The target was a DUF559 domain-containing protein from a Hyphomonadaceae bacterium.

Target sequence: MRNAKTQKFARSLRNSPTKAETILWKILRNLNIEKVKFRRQHPIPPYITDFAALEIKLIIEVDGATHSTEAELMYDQARTNFLVEKGFEIIRVWNDDIYKNLSGVLEYLASRISELKQTNKQTH

Starting nanobody, numbered sequentially along the chain: QVQLQESGGGLVQAGGSLRLSCAASGSISSNGVMTWYRQAPGKQREWVATMITERYITYASSVEGRFTLSRDNAKNTVYLQMNSLKPEDTAVYYCNLVWDGDDYWGQGTQVTVSS

Structure prediction before any mutation:
């Protein structure tokens, strides 16, 4: 089983998007669900996120499965802890799901966006 | 190999209606994502509408309420119903399919809306 965290670590060193990220962005930037706007490669220092909807504090991360070193796992855990402490929810999507079931991925994301938008209205 | 063919374009007076078709040939599954774009002369290609699923369809604000996407799975065809057409809708309309990690485009169909 491939671990998407290794791909994330390697990409942060390269600072460039993958094919799967490019495909997902093409649709997300036009996705008009609850008027929520996404930003690509959005910094939340010291980290850079794949996609962020700041209004609803949602991060979408595109992961490829591969082997993880101990250093990669520790980096990913620290990053996850930091973002969660900042109030973000993180949704991880596999590359293969984007390639093989894009409509299912987008339908899931759309449902979660709507739920998060509803929660924001109720808590304010 | 997937090929897309748009049809249904033509000349229509403002306020009129047209229905565009995007037919897919080849072996595809229904989990692809279909998008319409348009391009007016001298302008950049503009997003019009996306069908994520039959139940989840999004539209550009410039066409919302006037344009409707639908699908006929038996014919592997997506339709764009365009009502209350305006001269500003004049463009070549392109359909796009994202399926199995690849991006497919039709050759376009001309829509001309006269005042």
């Amino acid at each position: 089983m491939r671990n998407a965290k290794t791909q994330k670590f390697a990409r942060s060193l390269r600072n460039s998007p993958t094919k799967a990220e490019t495909i997902l962005w093409k649709i997300l930037r036009n996705l008009n669900i609850e008027k929520v706007k996404f930003r690509r490669q959005h910094p939340i220092p010291p980290y850079i996120t794949d996609f962020a909807a700041l209004e609803i504090k949602l991060i979408i991360e595109v992961d490829g499965a591969t082997h993880s070193t101990e250093a990669e796992l520790m980096y990913d855990q620290a990053r996850t802890n930091f973002l969660v402490e900042k109030g973000f929810e993180i949704i991880r999507v596999w590359n293969d799901d984007i390639y093989k079931n894009l409509s299912g991925v987008l339908e899931y994301l759309a449902s979660r966006i709507s739920e998060l938008k509803q929660t924001n209205k109720q808590t304010h | 190999q997937v090929q897309l063919q748009e049809s249904g374009g033509g000349l229509v007076q403002a306020g009129g209606s047209l229905r565009l078709s995007c037919a897919a040939s080849g072996s595809i599954s229904s989990n692809g994502v279909m998008t319409w774009y348009r391009q007016a002369p001298g302008k950049q290609r503009e997003w019009v509408a996306t069908m994520i699923t039959e139940r989840y369809i999004t539209y550009a604000s410039s066409v919302e309420g006037r344009f409707t996407l639908s699908r006929d799975n038996a014919k592997n065809t997506v339709y764009l119903q365009m009502n209350s057409l305006k001269p500003e809708d004049t463009a070549v309309y392109y359909c796009n399919l994202v399926w199995d990690g690849d991006d497919y485009w039709g050759q376009g169909t001309q829509v001309t809306v006269s005042s």

All structures and binding effects described here were predicted by computation, not measured.

Trial 1 made the swap V33->Y in the binder's CDR1 and was predicted to be severely damaging compared with the starting design, the initial reference. The valine had nestled against I27, L102, S103 and L106, a mostly hydrophobic patch on the target's helices. With tyrosine, the binder could not be placed reliably, which suggested that the patch had too little room for an aromatic ring.

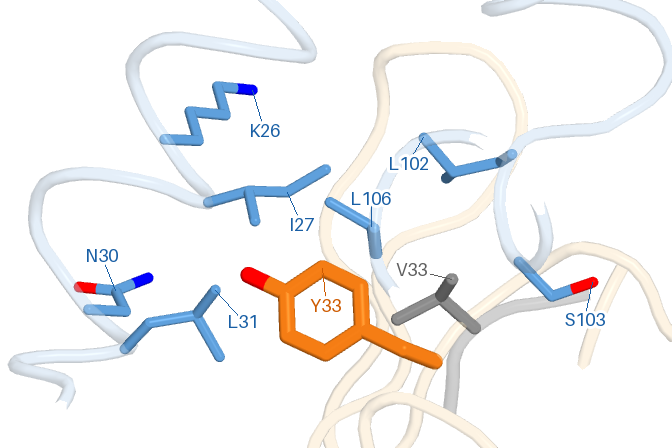
V33->Y near target I27, L102, S103 and L106, with the old side chain in gray, the new one in orange and target residues in blue. In every panel, a dashed line is a polar contact in that particular model; the text counts only contacts that most of the models share.

Trial 2 tested V33->L, and computed binding went down. Leucine kept target I27, L102 and L106 but lost S103. Elsewhere, binder W47 and T50 picked up target L31, while binder G101 lost its backbone hydrogen bond with target Y99. Even a little extra length apparently shifted the way the nanobody sat.

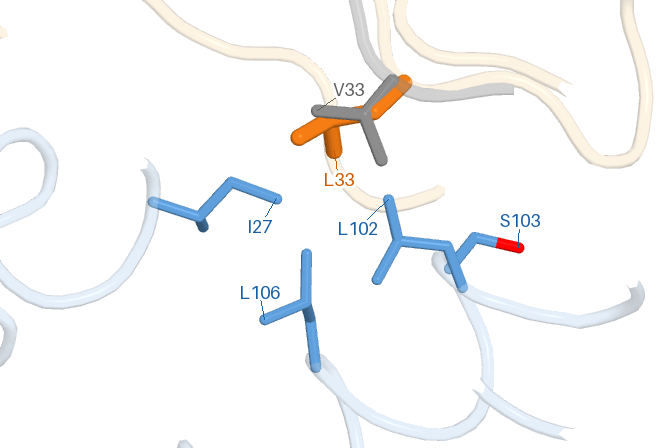
V33->L beside target I27, L102, S103 and L106.

Trial 3 combined V33->S with N96->Y in CDR3, a pair expected to reduce affinity sharply. No dependable bound arrangement emerged. Serine put a polar group where valine had covered the hydrophobic patch, and tyrosine replaced an asparagine that had hydrogen-bonded to target K26. Either change could have been responsible.

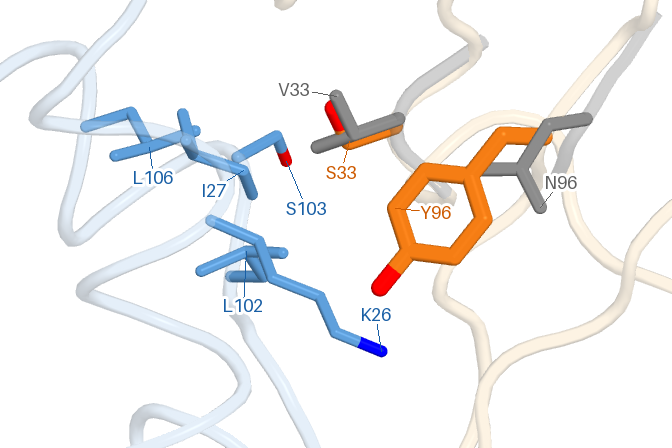
V33->S and N96->Y with target K26, I27, L102, S103 and L106.

In trial 4, N31->S in CDR1 and V98->I in CDR3 were together predicted to boost binding. Serine preserved the asparagine's hydrogen bonds to the backbone of target K100 and to target S103. Isoleucine kept the valine's contact with target L102 and also reached I27. Fuller hydrophobic packing was a plausible explanation, although neither swap was tested alone. Both were carried forward in the new reference.

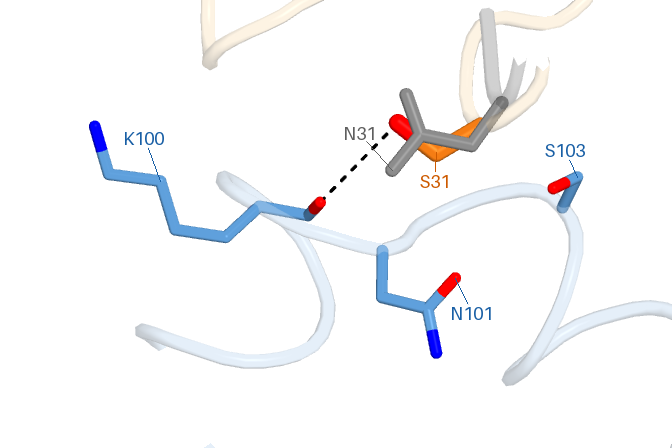
N31->S beside target K100, N101 and S103.

Trial 5 introduced S30->H in CDR1 and was predicted to be tolerated, with no clear gain. The serine had only grazed target S103, whereas the histidine hydrogen-bonded to it through its own backbone. Such a bond needs no particular side chain, so the ring probably added little. The reference kept serine.

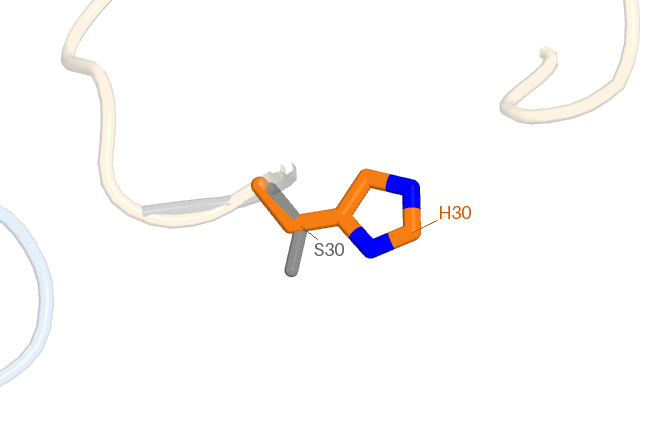
S30->H, with no target residue near enough to be drawn.

With D102->R in CDR3, trial 6 left computed binding essentially level. The aspartate had formed a salt bridge with target K19, and arginine found no lasting partner. Since even a charge reversal made little difference, the bridge seemed dispensable, as ion pairs exposed to water often are. The swap was not kept.

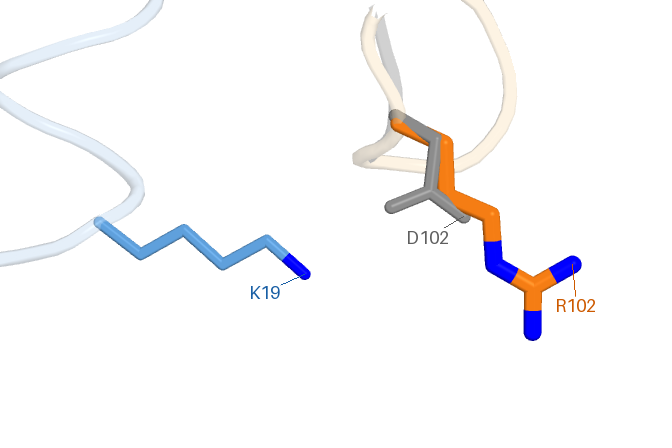
D102->R near target K19.

Trial 7 changed the neighboring residue, G101->Y, and computed binding went down steeply. The glycine's backbone had hydrogen-bonded to target K19 and to the backbone of target Y99. Tyrosine kept the first bond but traded the second for packing against Y99. Binder D102 also lost its bridge to K19, and binder W47 gained contact with target N32. Because that bridge had looked dispensable, the likelier cause was a bulky side chain disturbing the close backbone approach that glycine allowed.

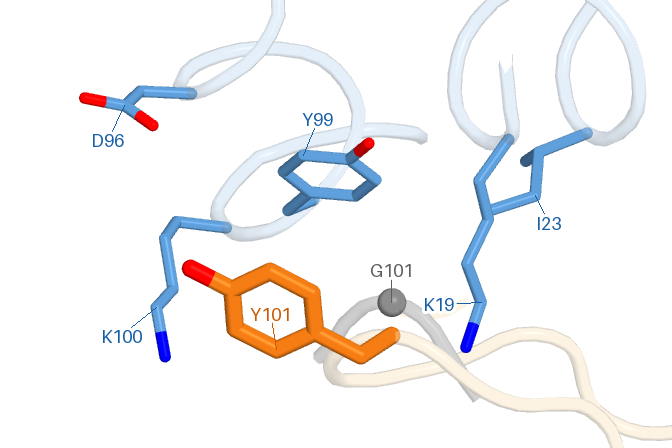
G101->Y with target K19, I23, D96, Y99 and K100.

The swap in trial 8, S30->T, was expected to leave affinity about unchanged. Threonine made no persistent contact where serine had brushed target S103. Binder I52 gained a backbone hydrogen bond to S103, while backbone pairings were lost between binder S31 and target S103 and between binder D100 and target Y99. These shifts had no evident net effect, and the reference stood.

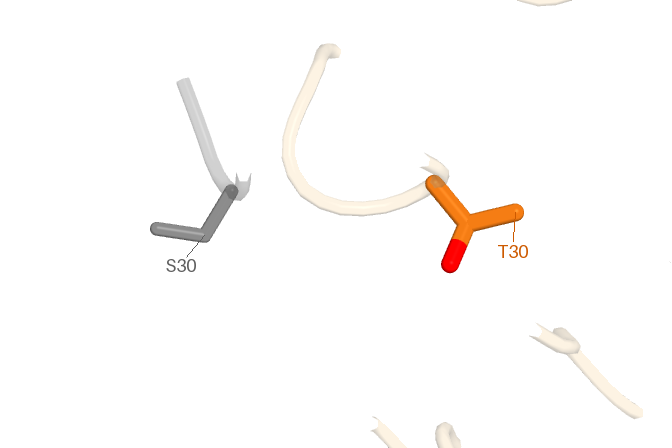
S30->T, with the old binder overlaid on the new pose and no target residue close enough to show.

Trial 9 made R55->E in CDR2, which was predicted to diminish binding. The arginine had formed a salt bridge with target E107, and glutamate put a negative charge beside that same acidic residue. Replacing attraction with repulsion probably explained the loss. By contrast, the reversed charge in trial 6 had not settled next to its former partner.

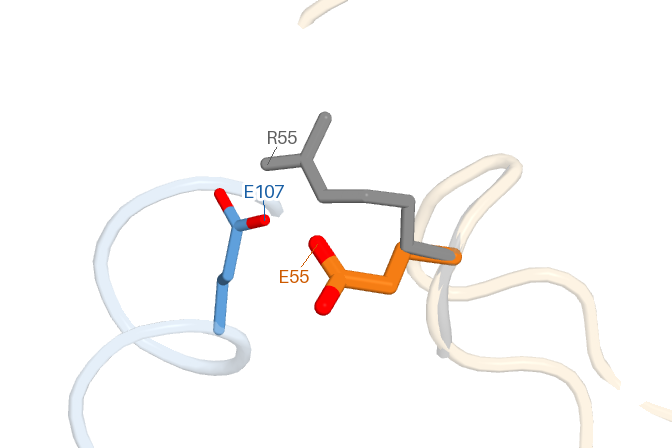
R55->E beside target E107.

In trial 10, S29->D in CDR1 was predicted to be advantageous. Neither serine nor aspartate touched the target consistently, but binder S31 gained a backbone hydrogen bond with target L102. The aspartate might have favored a suitable loop shape, though its own contacts did not explain the gain. This design became the reference, now carrying D29, S31 and I98.

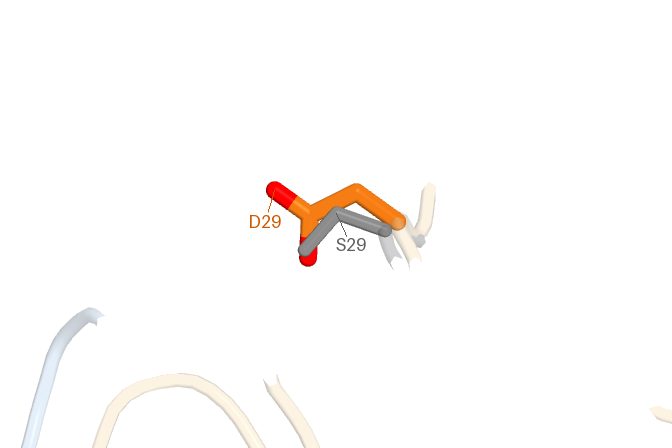
S29->D, with no target residue within drawing range.

Trial 11 paired S31->N with Y56->N in CDR2, and the result was expected to reduce affinity. N31 retained the bonds to the backbones of target K100, L102 and S103 and touched target N101, but lost a further hydrogen bond to S103. At binder position 56, tyrosine's packing against target E107 and A110 gave way to a hydrogen bond with E107. Binder V33 also gained contact with target L106. Uncovering A110 might have been costly, but the two swaps could not be separated.

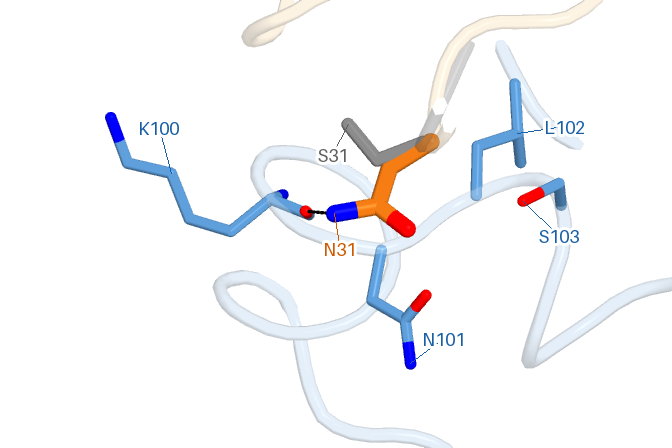
S31->N beside target K100, N101, L102 and S103.

Trial 12 placed I52->K in CDR2 and was predicted to diminish binding drastically. The isoleucine had rested against target L31, S103, L106 and E107, and the lysine variant had no trustworthy binding mode. Despite the nearby glutamate, a charged group was probably a poor substitute for a hydrocarbon lying against leucines, where it would have had to shed water.

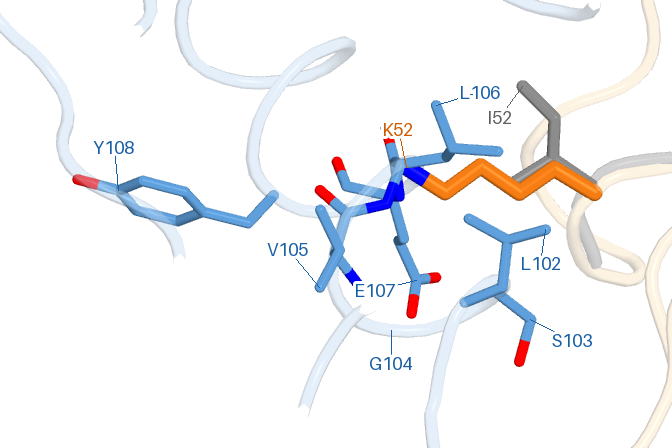
I52->K overlaid on the earlier design's pose, near target L102, S103, L106 and E107.

For trial 13, S31->T and D100->R in CDR3 were jointly predicted to be tolerated, without improvement. Threonine maintained the serine's hydrogen bonds and added contact with target N101. Arginine kept the aspartate's backbone pairing with target Y99 but gave up its salt bridge to target K100, and binder G101 lost its own pairing with Y99. The bridge looked nonessential, unless threonine had offset its loss. Neither swap was retained.

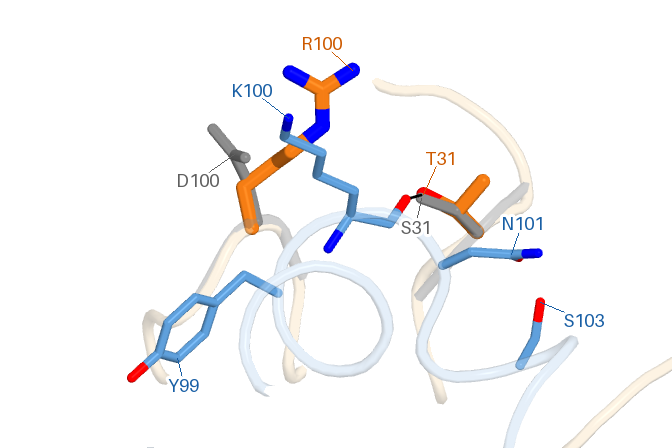
S31->T and D100->R with target Y99, K100, N101 and S103.

Trial 14 tried I52->H, and computed binding dropped a long way. As with lysine, the model could not settle on a complex. Histidine is usually uncharged, so charge alone seemed unlikely to account for both results. The surface around target L31 and L106 more probably favored a compact, nonpolar side chain over either polar replacement.

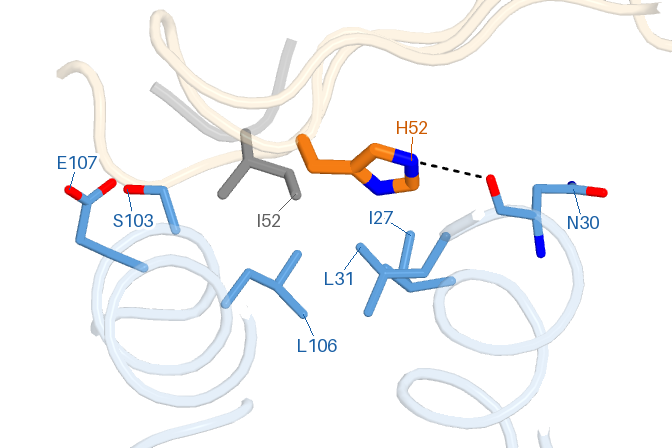
I52->H among target I27, N30, L31, S103, L106 and E107.

In trial 15, S30->D made no appreciable difference to computed binding. In the current reference, the serine's backbone hydrogen-bonded to target S103, and aspartate did the same. With histidine and threonine also accepted earlier, the side chain here appeared to matter little. Serine stayed.

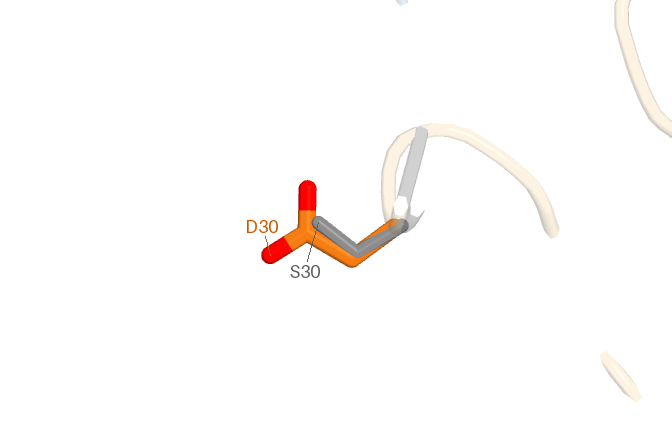
S30->D, with no target residue close enough to appear.

The swap I98->M in trial 16 was predicted to be damaging. Isoleucine had contacted target K26, I27 and L102, while methionine kept K26 and I27 but exchanged L102 for I23. Both valine and isoleucine had touched L102, which suggested that a short, branched side chain held this spot better than a long, flexible one.

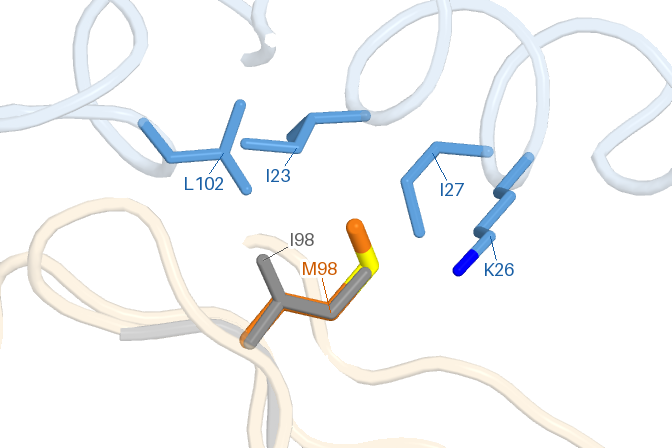
I98->M with target I23, K26, I27 and L102.

Trial 17 joined Y56->N to I98->Q and was expected to reduce affinity greatly. The binder's position on the target became uncertain. The swaps put polar amides where tyrosine had covered target E107 and A110 and where isoleucine had met target K26, I27 and L102. Since N56 had still allowed a defined complex in trial 11, suspicion fell on glutamine, though it was never tested alone.

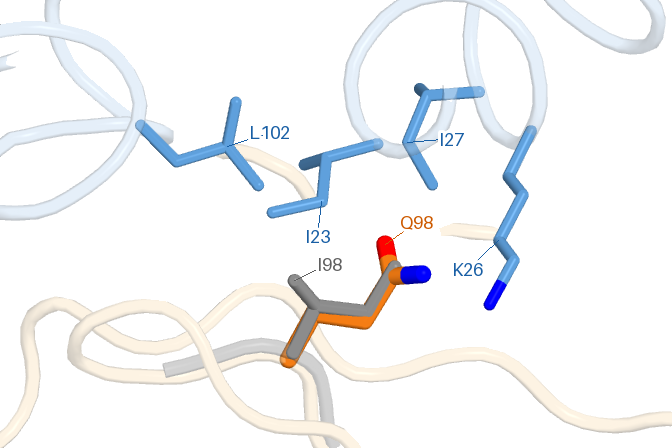
I98->Q overlaid on the earlier design's pose, near target I23, K26, I27 and L102.

With S31->L and G101->P together, trial 18 was predicted to be heavily damaging, and it yielded no convincing complex. Leucine lacked the hydroxyl with which serine could bond to the backbone of target K100. Proline, which is rigid and has no backbone NH, replaced the glycine that had bonded to target K19 and Y99. Both sites relied on close hydrogen bonding, and either swap might have disrupted it.

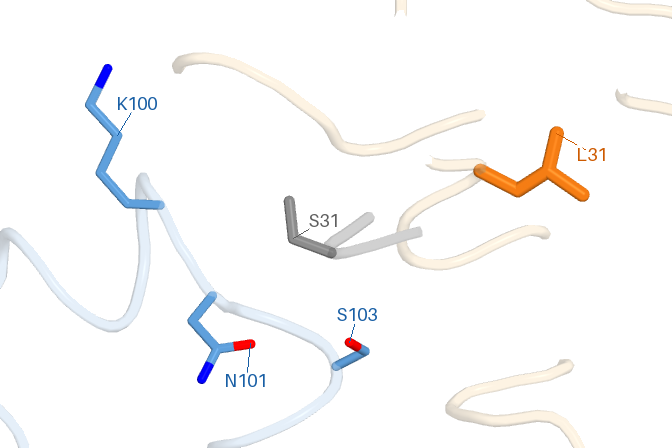
S31->L overlaid on the earlier design's pose, near target K100, N101 and S103.

Trial 19 made Y56->L, which was expected to enhance affinity. Leucine kept the tyrosine's contact with target A110 and let go of E107. Binder T53 also lost contact with E107, while binder T58 gained target L31. A smaller nonpolar side chain perhaps covered A110 while letting CDR2 settle more comfortably. That reading also fitted the asparagine in trial 11, which had bonded to E107 but left A110 uncovered. The leucine was kept.

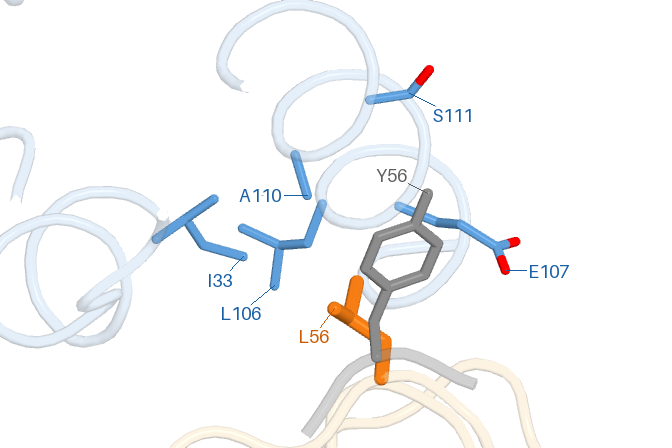
Y56->L with target I33, L106, E107, A110 and S111.

The design from trial 19 was the best overall. It carried S29->D, N31->S, Y56->L and V98->I, had a confidently modelled interface, and was predicted to bind far better than the starting nanobody.

Final sequence: QVQLQESGGGLVQAGGSLRLSCAASGSIDSSGVMTWYRQAPGKQREWVATMITERLITYASSVEGRFTLSRDNAKNTVYLQMNSLKPEDTAVYYCNLIWDGDDYWGQGTQVTVSS

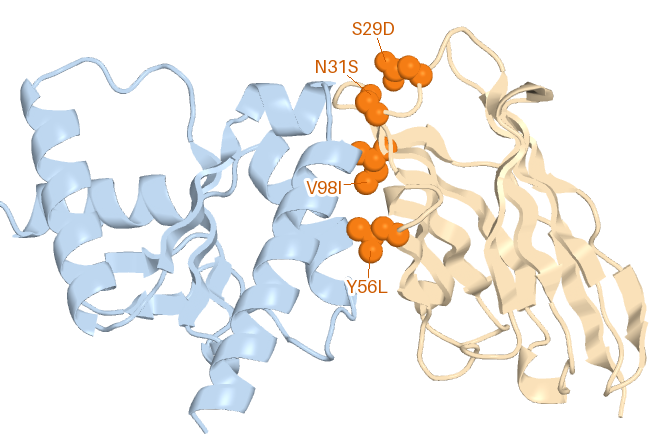
The final complex, with the target in pale blue, the binder in pale orange and the side chains that differ from the start as orange spheres.

Taken together, the predictions favored compact hydrophobic side chains against the target's helices. Binder V33 covered target I27, L102 and S103, binder I52 met S103 and L106, binder I98 lay against I23, K26, I27 and L102, and binder L56 covered A110. Around this core, they favored a small polar residue at binder position 31 to bond with the target's K100 to S103 stretch, and glycine at binder position 101 for backbone bonds to target K19 and Y99. Aspartate was preferred to serine at binder position 29, apparently for an indirect reason, and arginine to glutamate at position 55, near target E107.

Binder position 30 was permissive, and the salt bridges from binder D100 and D102 seemed optional. The changes to avoid, according to the predictions, were extra bulk at binder positions 33 and 101, polar or charged side chains at 52, a longer, unbranched side chain at 98, and a negative charge at 55.